Student: Which surface of the target does this nanobody cover?

Tutor: A mostly helical face of a hemerythrin-like domain-containing protein from Selenomonadaceae, where hydrophobic side chains lie among acidic ones. All structures and binding changes here are computed predictions, not observations.

Student: The target reads: MKYEFTDDYLTGIPSVDAQHKKLFDLTNECYELVMECTDDDKYDKIVAILDELANYAGTHFAHEEAYGESVKDPHRFSHRALHLRFMKKVAEVDLEAVDENQQEYLLSILDFLAHWLYEHIKGRDCKLPHAH

The starting nanobody, our first working design, reads: EVQLVESGGGLVQPGGSLTLSCAASGSSISGEFMAWYRQAPGKKRELVAGILEGGIILYMDSVKGRFTISRDNAKNSVYLQMNSLRAEDTAVYYCAAIVKRGPASINHRTYWGQGTLVTVSS

Predicted complex (target, then binder):
């Protein structure tokens, strides 16, 4: 498992932490596809990853934004802006280019996810105020 | 537009070592995804090693522990140190730059070098 969900990524908010783990699992699935034999046609699996990203990210972001509102997180509006940017980047992926460049797109998706996990979860979500 | 020129290929005996170099020009490769691929006769081009943004390094399992990828941003270059070479490592090795089409974009354009031949033979 390349991307380990260590204590450094825990927010201390169980519902947020459970959803963050799901994104780690998806990132590790992407990593494993990068390492699989390049002779295989991986297009359907890449599209499935992008669909799962959109679905889980949409659910996860809505949950975090609701939590941030409930605890009056002073950064809740900048959080929402980052979430919208993430979803836009996933939605704008050129699926024809993916089919023509499967391995390179897997690498690009992996890098996108790895940056997101580190910068967003560790840098931002671990600073969410706890509920009183 | 980036141009990539590989060098350092050649004939080597099993167990030997080679260092491949990839010199980039036209644009800086600092912060870009850089990778080495290889293509053996009759096979598809396959990933060997990569340096992702943020310094994440990937190795194919068959080369892990034997190959080391590195980057020198001052020379706008990427290297592949290949040790303990085996006959199965015989291939044309390609440098690739996976250049994002915008900040944090998943969409990209891949630039390829012309390749350098590595032959491992007794």
């Amino acid at each position: 498992m390349k991307y380990e969900f260590t204590d450094d990524y825990l927010t201390g908010i169980p519902s947020v932490d459970a959803q963050h783990k799901k994104l780690f699992d998806l990132t590790n699935e992407c990593y494993e596809l990068v390492m699989e034999c390049t002779d295989d046609d991986k297009y359907d699996k890449i599209v499935a990853i992008l669909d799962e990203l959109a679905n889980y990210a949409g659910t996860h972001f809505a949950h975090e934004e609701a939590y941030g509102e409930s605890v009056k997180d002073p950064h809740r509006f900048s959080h929402r802006a980052l979430h919208l940017r993430f979803m836009k980047k996933v939605a704008e992926v050129d699926l024809e280019a993916v089919d023509e460049n499967q391995q390179e797109y897997l690498l690009s998706i992996l890098d996108f996810l790895a940056h997101w996990l580190y910068e967003h979860i560790k840098g931002r979500d671990c600073k969410l105020p706890h509920a009183h | 537009e980036v141009q990539l020129v590989e060098s350092g290929g050649g004939l080597v005996q099993p167990g030997g070592s080679l260092t491949l170099s990839c010199a980039a020009s036209g644009s800086s490769i600092s912060g870009e995804f850089m990778a080495w691929y290889r293509q053996a006769p009759g096979k598809k081009r396959e990933l060997v090693a990569g340096i992702l943004e943020g310094g994440i390094i990937l190795y194919m399992d068959s080369v892990k522990g034997r190959f080391t990828i590195s980057r020198d941003n001052a020379k706008n270059s990427v290297y592949l140190q290949m040790n303990s070479l085996r006959a199965e490592d015989t291939a044309v090795y390609y440098c690739a730059a996976i250049v994002k089409r915008g900040p944090a974009s998943i969409n990209h354009r891949t630039y390829w070098g012309q390749g350098t031949l590595v032959t491992v033979s007794s």

Numbering is sequential along each chain, not an antibody scheme. Is L52T/I56F/N107D an improvement?

Tutor: No, it's a large predicted step backward, with no reliable binding pose. In CDR3, N107 hydrogen-bonds to target Y105 and the backbone of E92 and D94. Aspartate may suit that acidic neighborhood poorly, though the other substitutions could contribute.

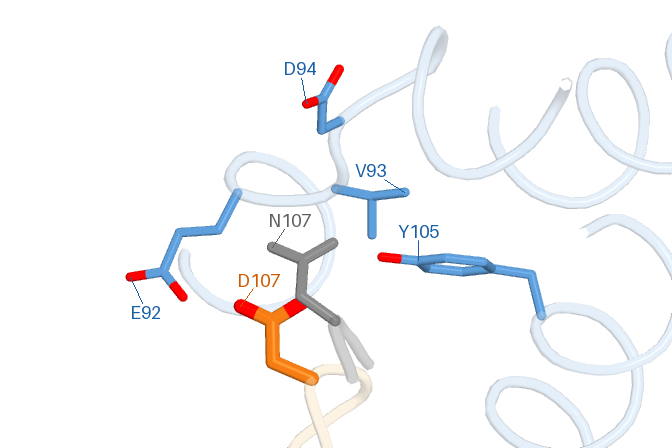
N107D beside target E92, D94 and Y105, with the old side chain gray, the new orange and target residues blue. The close-ups each come from a single predicted structure, whose polar contacts are dashed; the discussion ignores those that don't recur across predictions.

Student: Is the binder worse after G54L/I56V/P103L?

Tutor: Yes, it's predicted to bind far worse, with no convincing pose. Binder G54 and I56 only graze the target, while P103's backbone hydrogen-bonds to target K89. Replacing glycine and proline may reshape the loops.

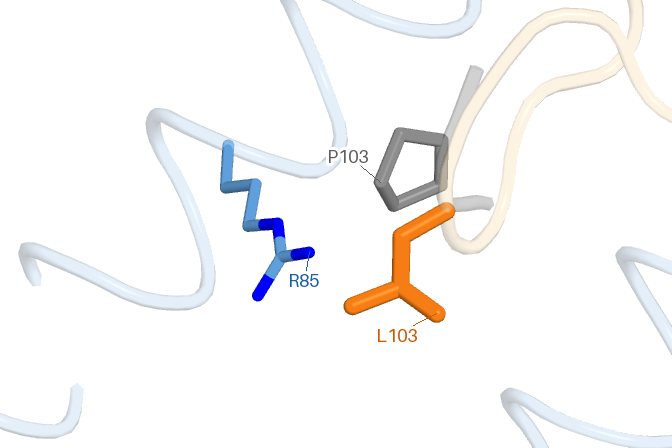
P103L with target R85.

Student: Is F33Y/G54A/S105K bad news for binding?

Tutor: Yes, predicted binding suffers badly, and the pose is uncertain. F33 in CDR1 rests against target L107, S108 and D111, where an added hydroxyl may not fit, but its effect isn't isolated.

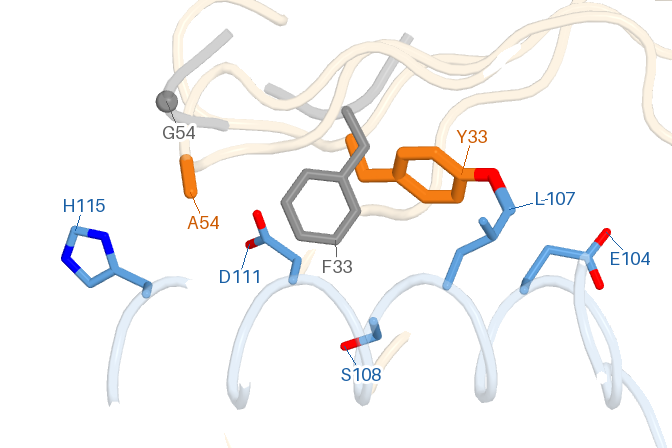
F33Y and G54A near target L107, S108, D111 and H115.

Student: Does E53R/S105D/N107Y lose affinity?

Tutor: Yes, much of the predicted affinity is lost. Arginine removes binder E53's like-charge pairing with target D111, but tyrosine may disrupt binder N107's hydrogen bonds. Without a dependable pose, that remains an inference.

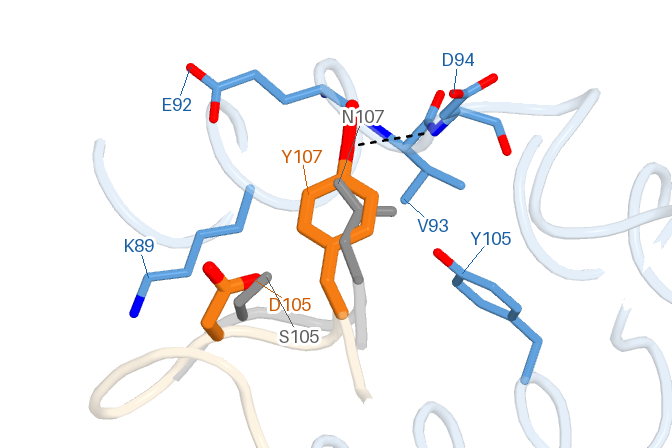
N107Y and S105D near target K89, E92, D94 and Y105.

Student: Would dropping E53S/I57T/A104G mean missing a better binder?

Tutor: Yes, keep it; it's predicted to bind better and becomes the working design. In CDR2, S53 retains the backbone hydrogen bond to target D111 and adds a side-chain one, probably relieving repulsion too. Binder T57 gains a backbone hydrogen bond to target K2, while position 104 stays peripheral. Contacts with target D39 and L110 are lost, and no single substitution can take the credit.

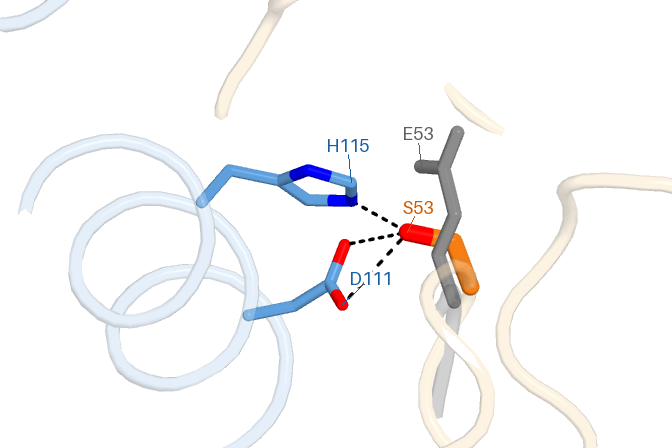
E53S beside target D111 and H115.

Student: Following S53P, how does the binder compare with the working design?

Tutor: It's predicted to bind better, so P53 carries forward. Proline trades the hydrogen bonds to target D111 for packing, while binder F33 gains contact with D111 and binder L58 with target V34. The ring may steady CDR2.

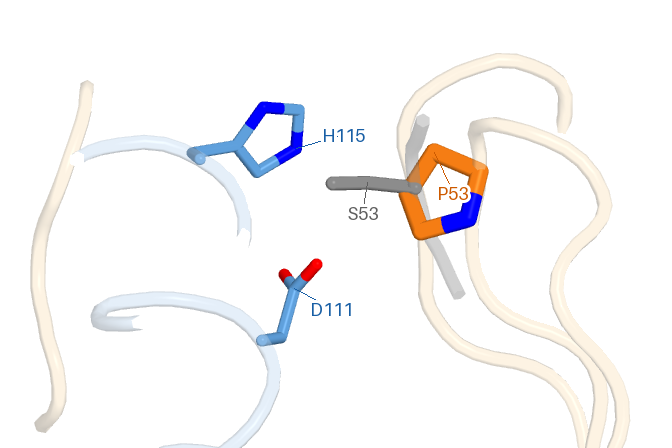
S53P beside target D111 and H115.

Student: Is F33Y/P103T/S105G an improvement?

Tutor: No, it's a large step backward in the predictions, with no trustworthy pose. Tyrosine again may disturb packing against target L107 and D111, and the other substitutions could loosen CDR3 near target K89.

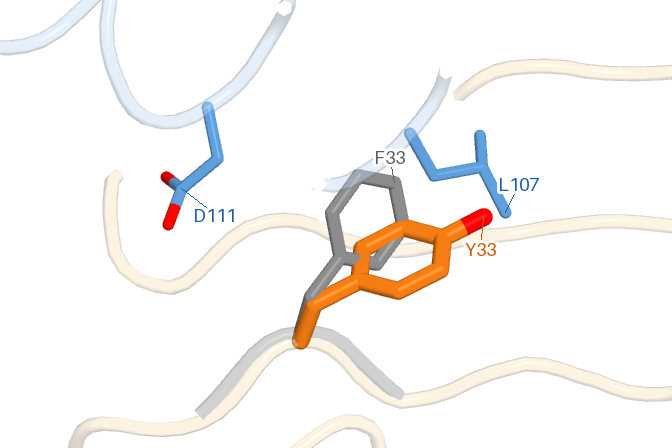
F33Y laid onto the earlier design's pose, with target L107 and D111.

Student: Is the binder worse after F33W alone?

Tutor: Yes, modelled binding is far worse. Tryptophan still touches target L107 but loses D111. Binder T57 loses its hydrogen bond, L58 swaps target V34 for M35, and binder M60 meets target C37. The larger ring seems to push the interface out of register.

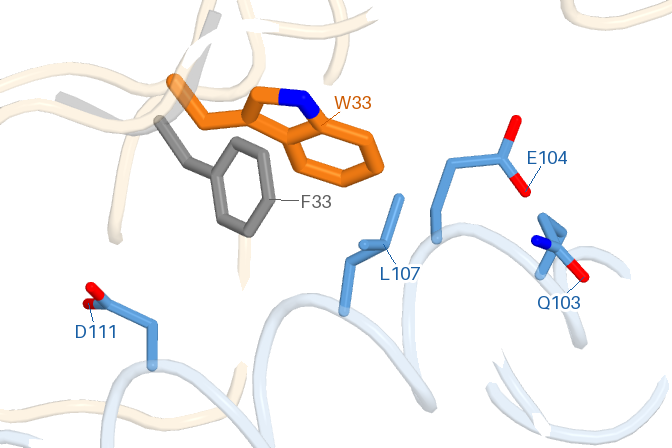
F33W among target Q103, E104, L107 and D111.

Student: Is N107F bad news?

Tutor: Yes, predicted binding suffers greatly, and no credible pose emerges. Phenylalanine's side chain cannot hydrogen-bond to target E92, D94 or Y105. As a lone substitution, it strengthens the case for asparagine's small amide here.

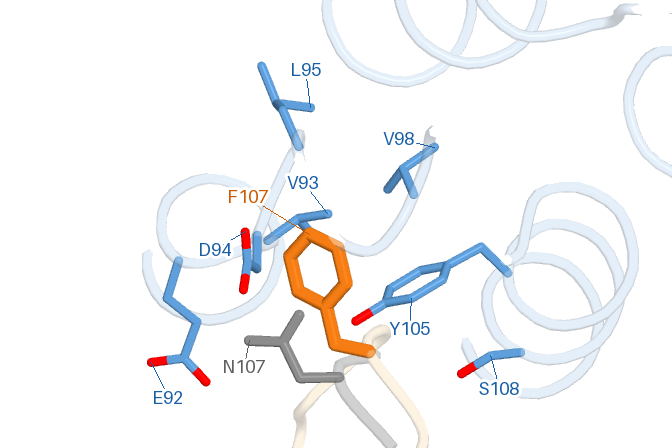
N107F laid onto the earlier design's pose, with target E92, V93, D94 and Y105.

Student: Does Y59W/G104V/N107D lose affinity?

Tutor: Yes, computed affinity falls sharply, leaving the pose unresolved. Binder Y59 and G104 make only glancing contacts, though added bulk could matter. Aspartate lacks N107's side-chain hydrogen-bond donor, which the target backbone probably needs.

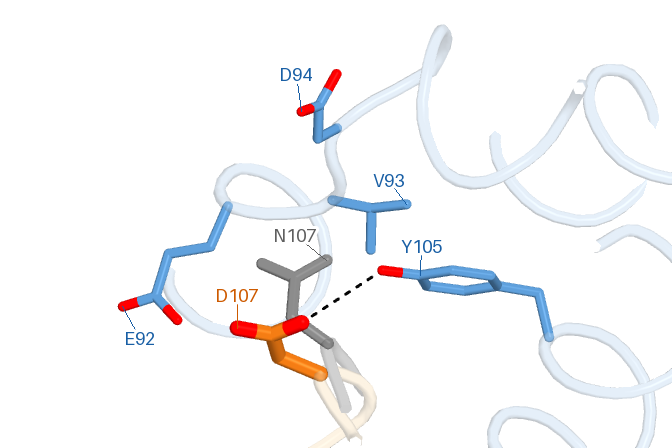
N107D beside target E92, V93, D94 and Y105.

Student: I'm tempted to drop I106F. Would I miss a better binder?

Tutor: No, drop it; predicted binding declines steeply, with no reliable pose. I106 in CDR3 nestles among target V90, V93, Y105 and F112. Phenylalanine is hydrophobic too, so size or shape is the likely problem.

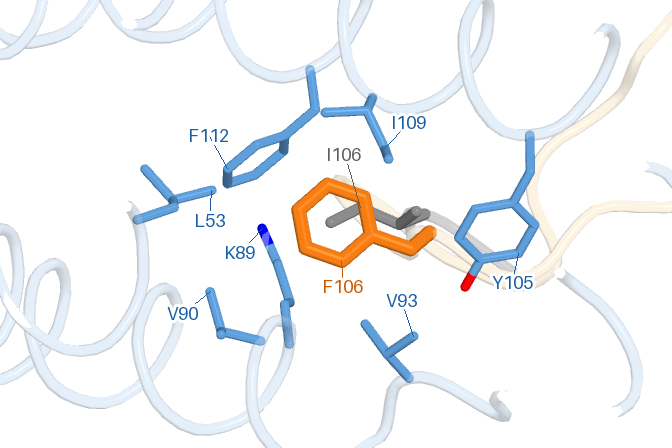
I106F among target V90, V93, Y105, I109 and F112.

Student: How does F33I/P53S/I98L compare?

Tutor: It's predicted to bind better and becomes the working design. The smaller I33 lies against target S108 and D111, rather than L107 and D111. Binder S53 hydrogen-bonds to target D111 and H115, and L98 preserves packing with target E104 and L107. Binder Y37, L58 and I106 gain contacts with target Q103, Y31 and S108 respectively, though L58 leaves V34. Serine ranks below proline in the earlier comparison, so its return isn't necessarily what helps.

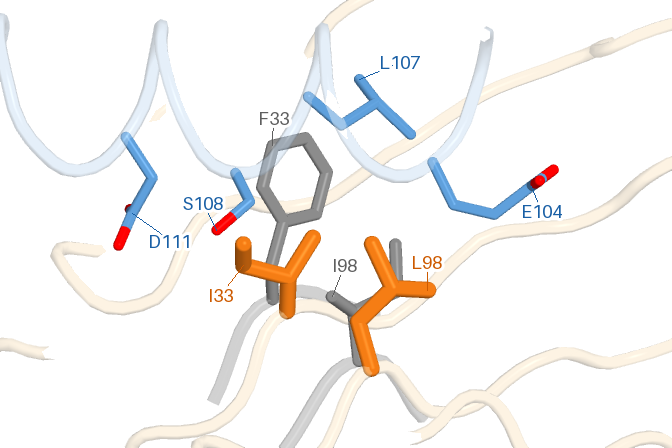
F33I and I98L near target E104, L107, S108 and D111.

Student: Is I33D/A35F/I106S an improvement?

Tutor: No, it's a large predicted setback, without a convincing pose. D33 would put an acid beside target D111, F35 may crowd target L107, and S106 would underfill the hydrophobic pocket. Any could be responsible.

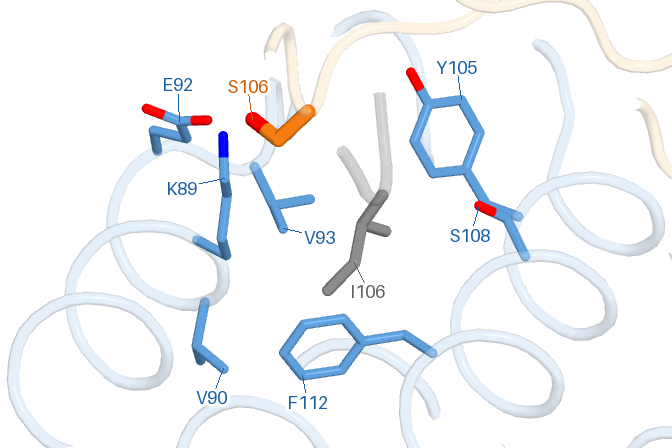
I106S laid onto the earlier design's pose, with target V90, V93, Y105 and F112.

Student: Is the binder worse after L52E?

Tutor: Yes, it's expected to bind far worse. L52 in CDR2 leans on target D111, whereas E52 merely brushes target L84 in a shifted pose. Binder N107 also loses its hydrogen bond to target Y105. Lost nonpolar packing and repulsion from D111 are plausible causes.

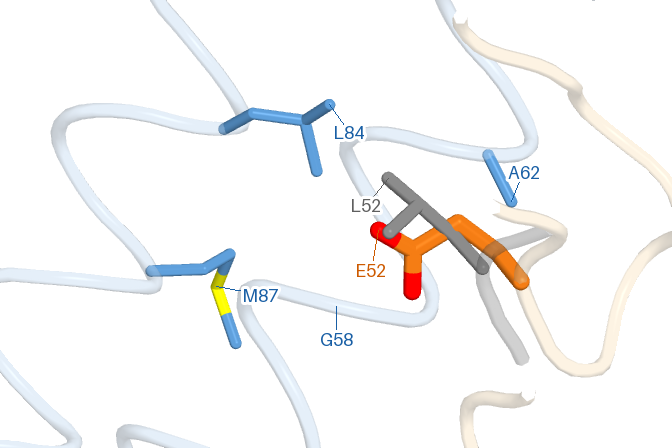
L52E with the old binder laid onto the new pose, near target L84 and M87.

Student: Is K100N/P103Q/H108V bad news?

Tutor: No, the prediction is neutral, and the working design stays. N100 gives up lysine's salt bridge to target D111, while Q103 and V108 retain backbone hydrogen bonds to target K89 and Y105. New framework contacts with target T38 and D39 may compensate.

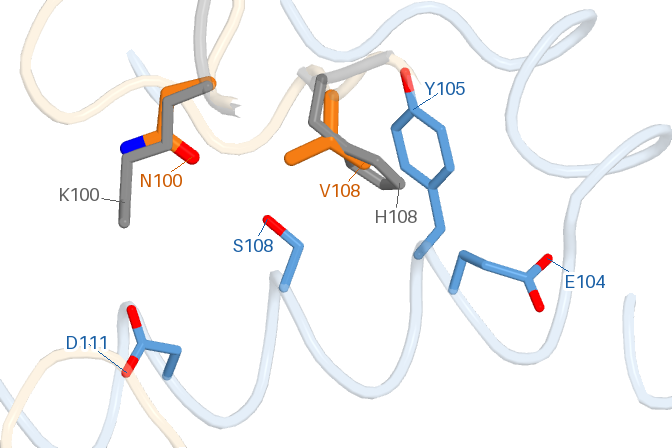
H108V and K100N near target E104, Y105, S108 and D111.

Student: Does L52Q/L58V/I106R lose affinity?

Tutor: Yes, the predicted loss is large, and no pose is dependable. Arginine would force a long, charged side chain into the pocket by target V93 and F112. Replacing the leucines may also weaken packing against target D111, Y31 and L110.

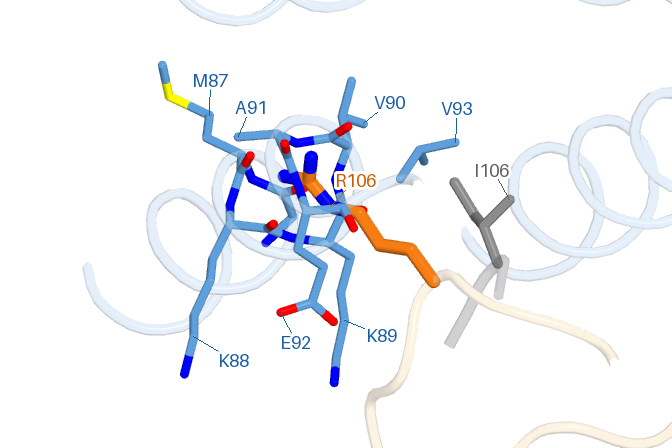
I106R laid onto the earlier design's pose, with target K89, V90, E92 and V93.

Student: Which design ranks highest overall?

Tutor: The one carrying F33I/E53S/I57T/I98L/A104G relative to the start. It's predicted to bind far better, with a confidently modelled interface: EVQLVESGGGLVQPGGSLTLSCAASGSSISGEIMAWYRQAPGKKRELVAGILSGGITLYMDSVKGRFTISRDNAKNSVYLQMNSLRAEDTAVYYCAALVKRGPGSINHRTYWGQGTLVTVSS

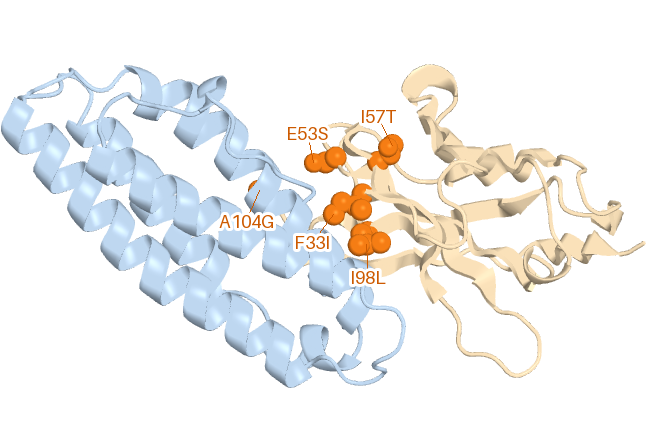
The whole final complex, target pale blue and binder pale orange, with side chains that differ from the start as orange spheres.

Student: So what does this target want from a binder?

Tutor: The predictions favor isoleucine at binder position 106 for the pocket around target V93, Y105 and F112, with asparagine at 107 hydrogen-bonding alongside. Around target D111, they favor moderately sized hydrophobic residues at binder 33 and 52, and uncharged serine or proline at 53. Binder Y37 and L98 cover target E104, and L58 covers target Y31 and L110. Binder 100, 103 and 108 appear more tolerant, at least when changed together. The predictions argue against larger rings at 33, acids near target D111, bulky or polar replacements at 106, and losing the amide at 107.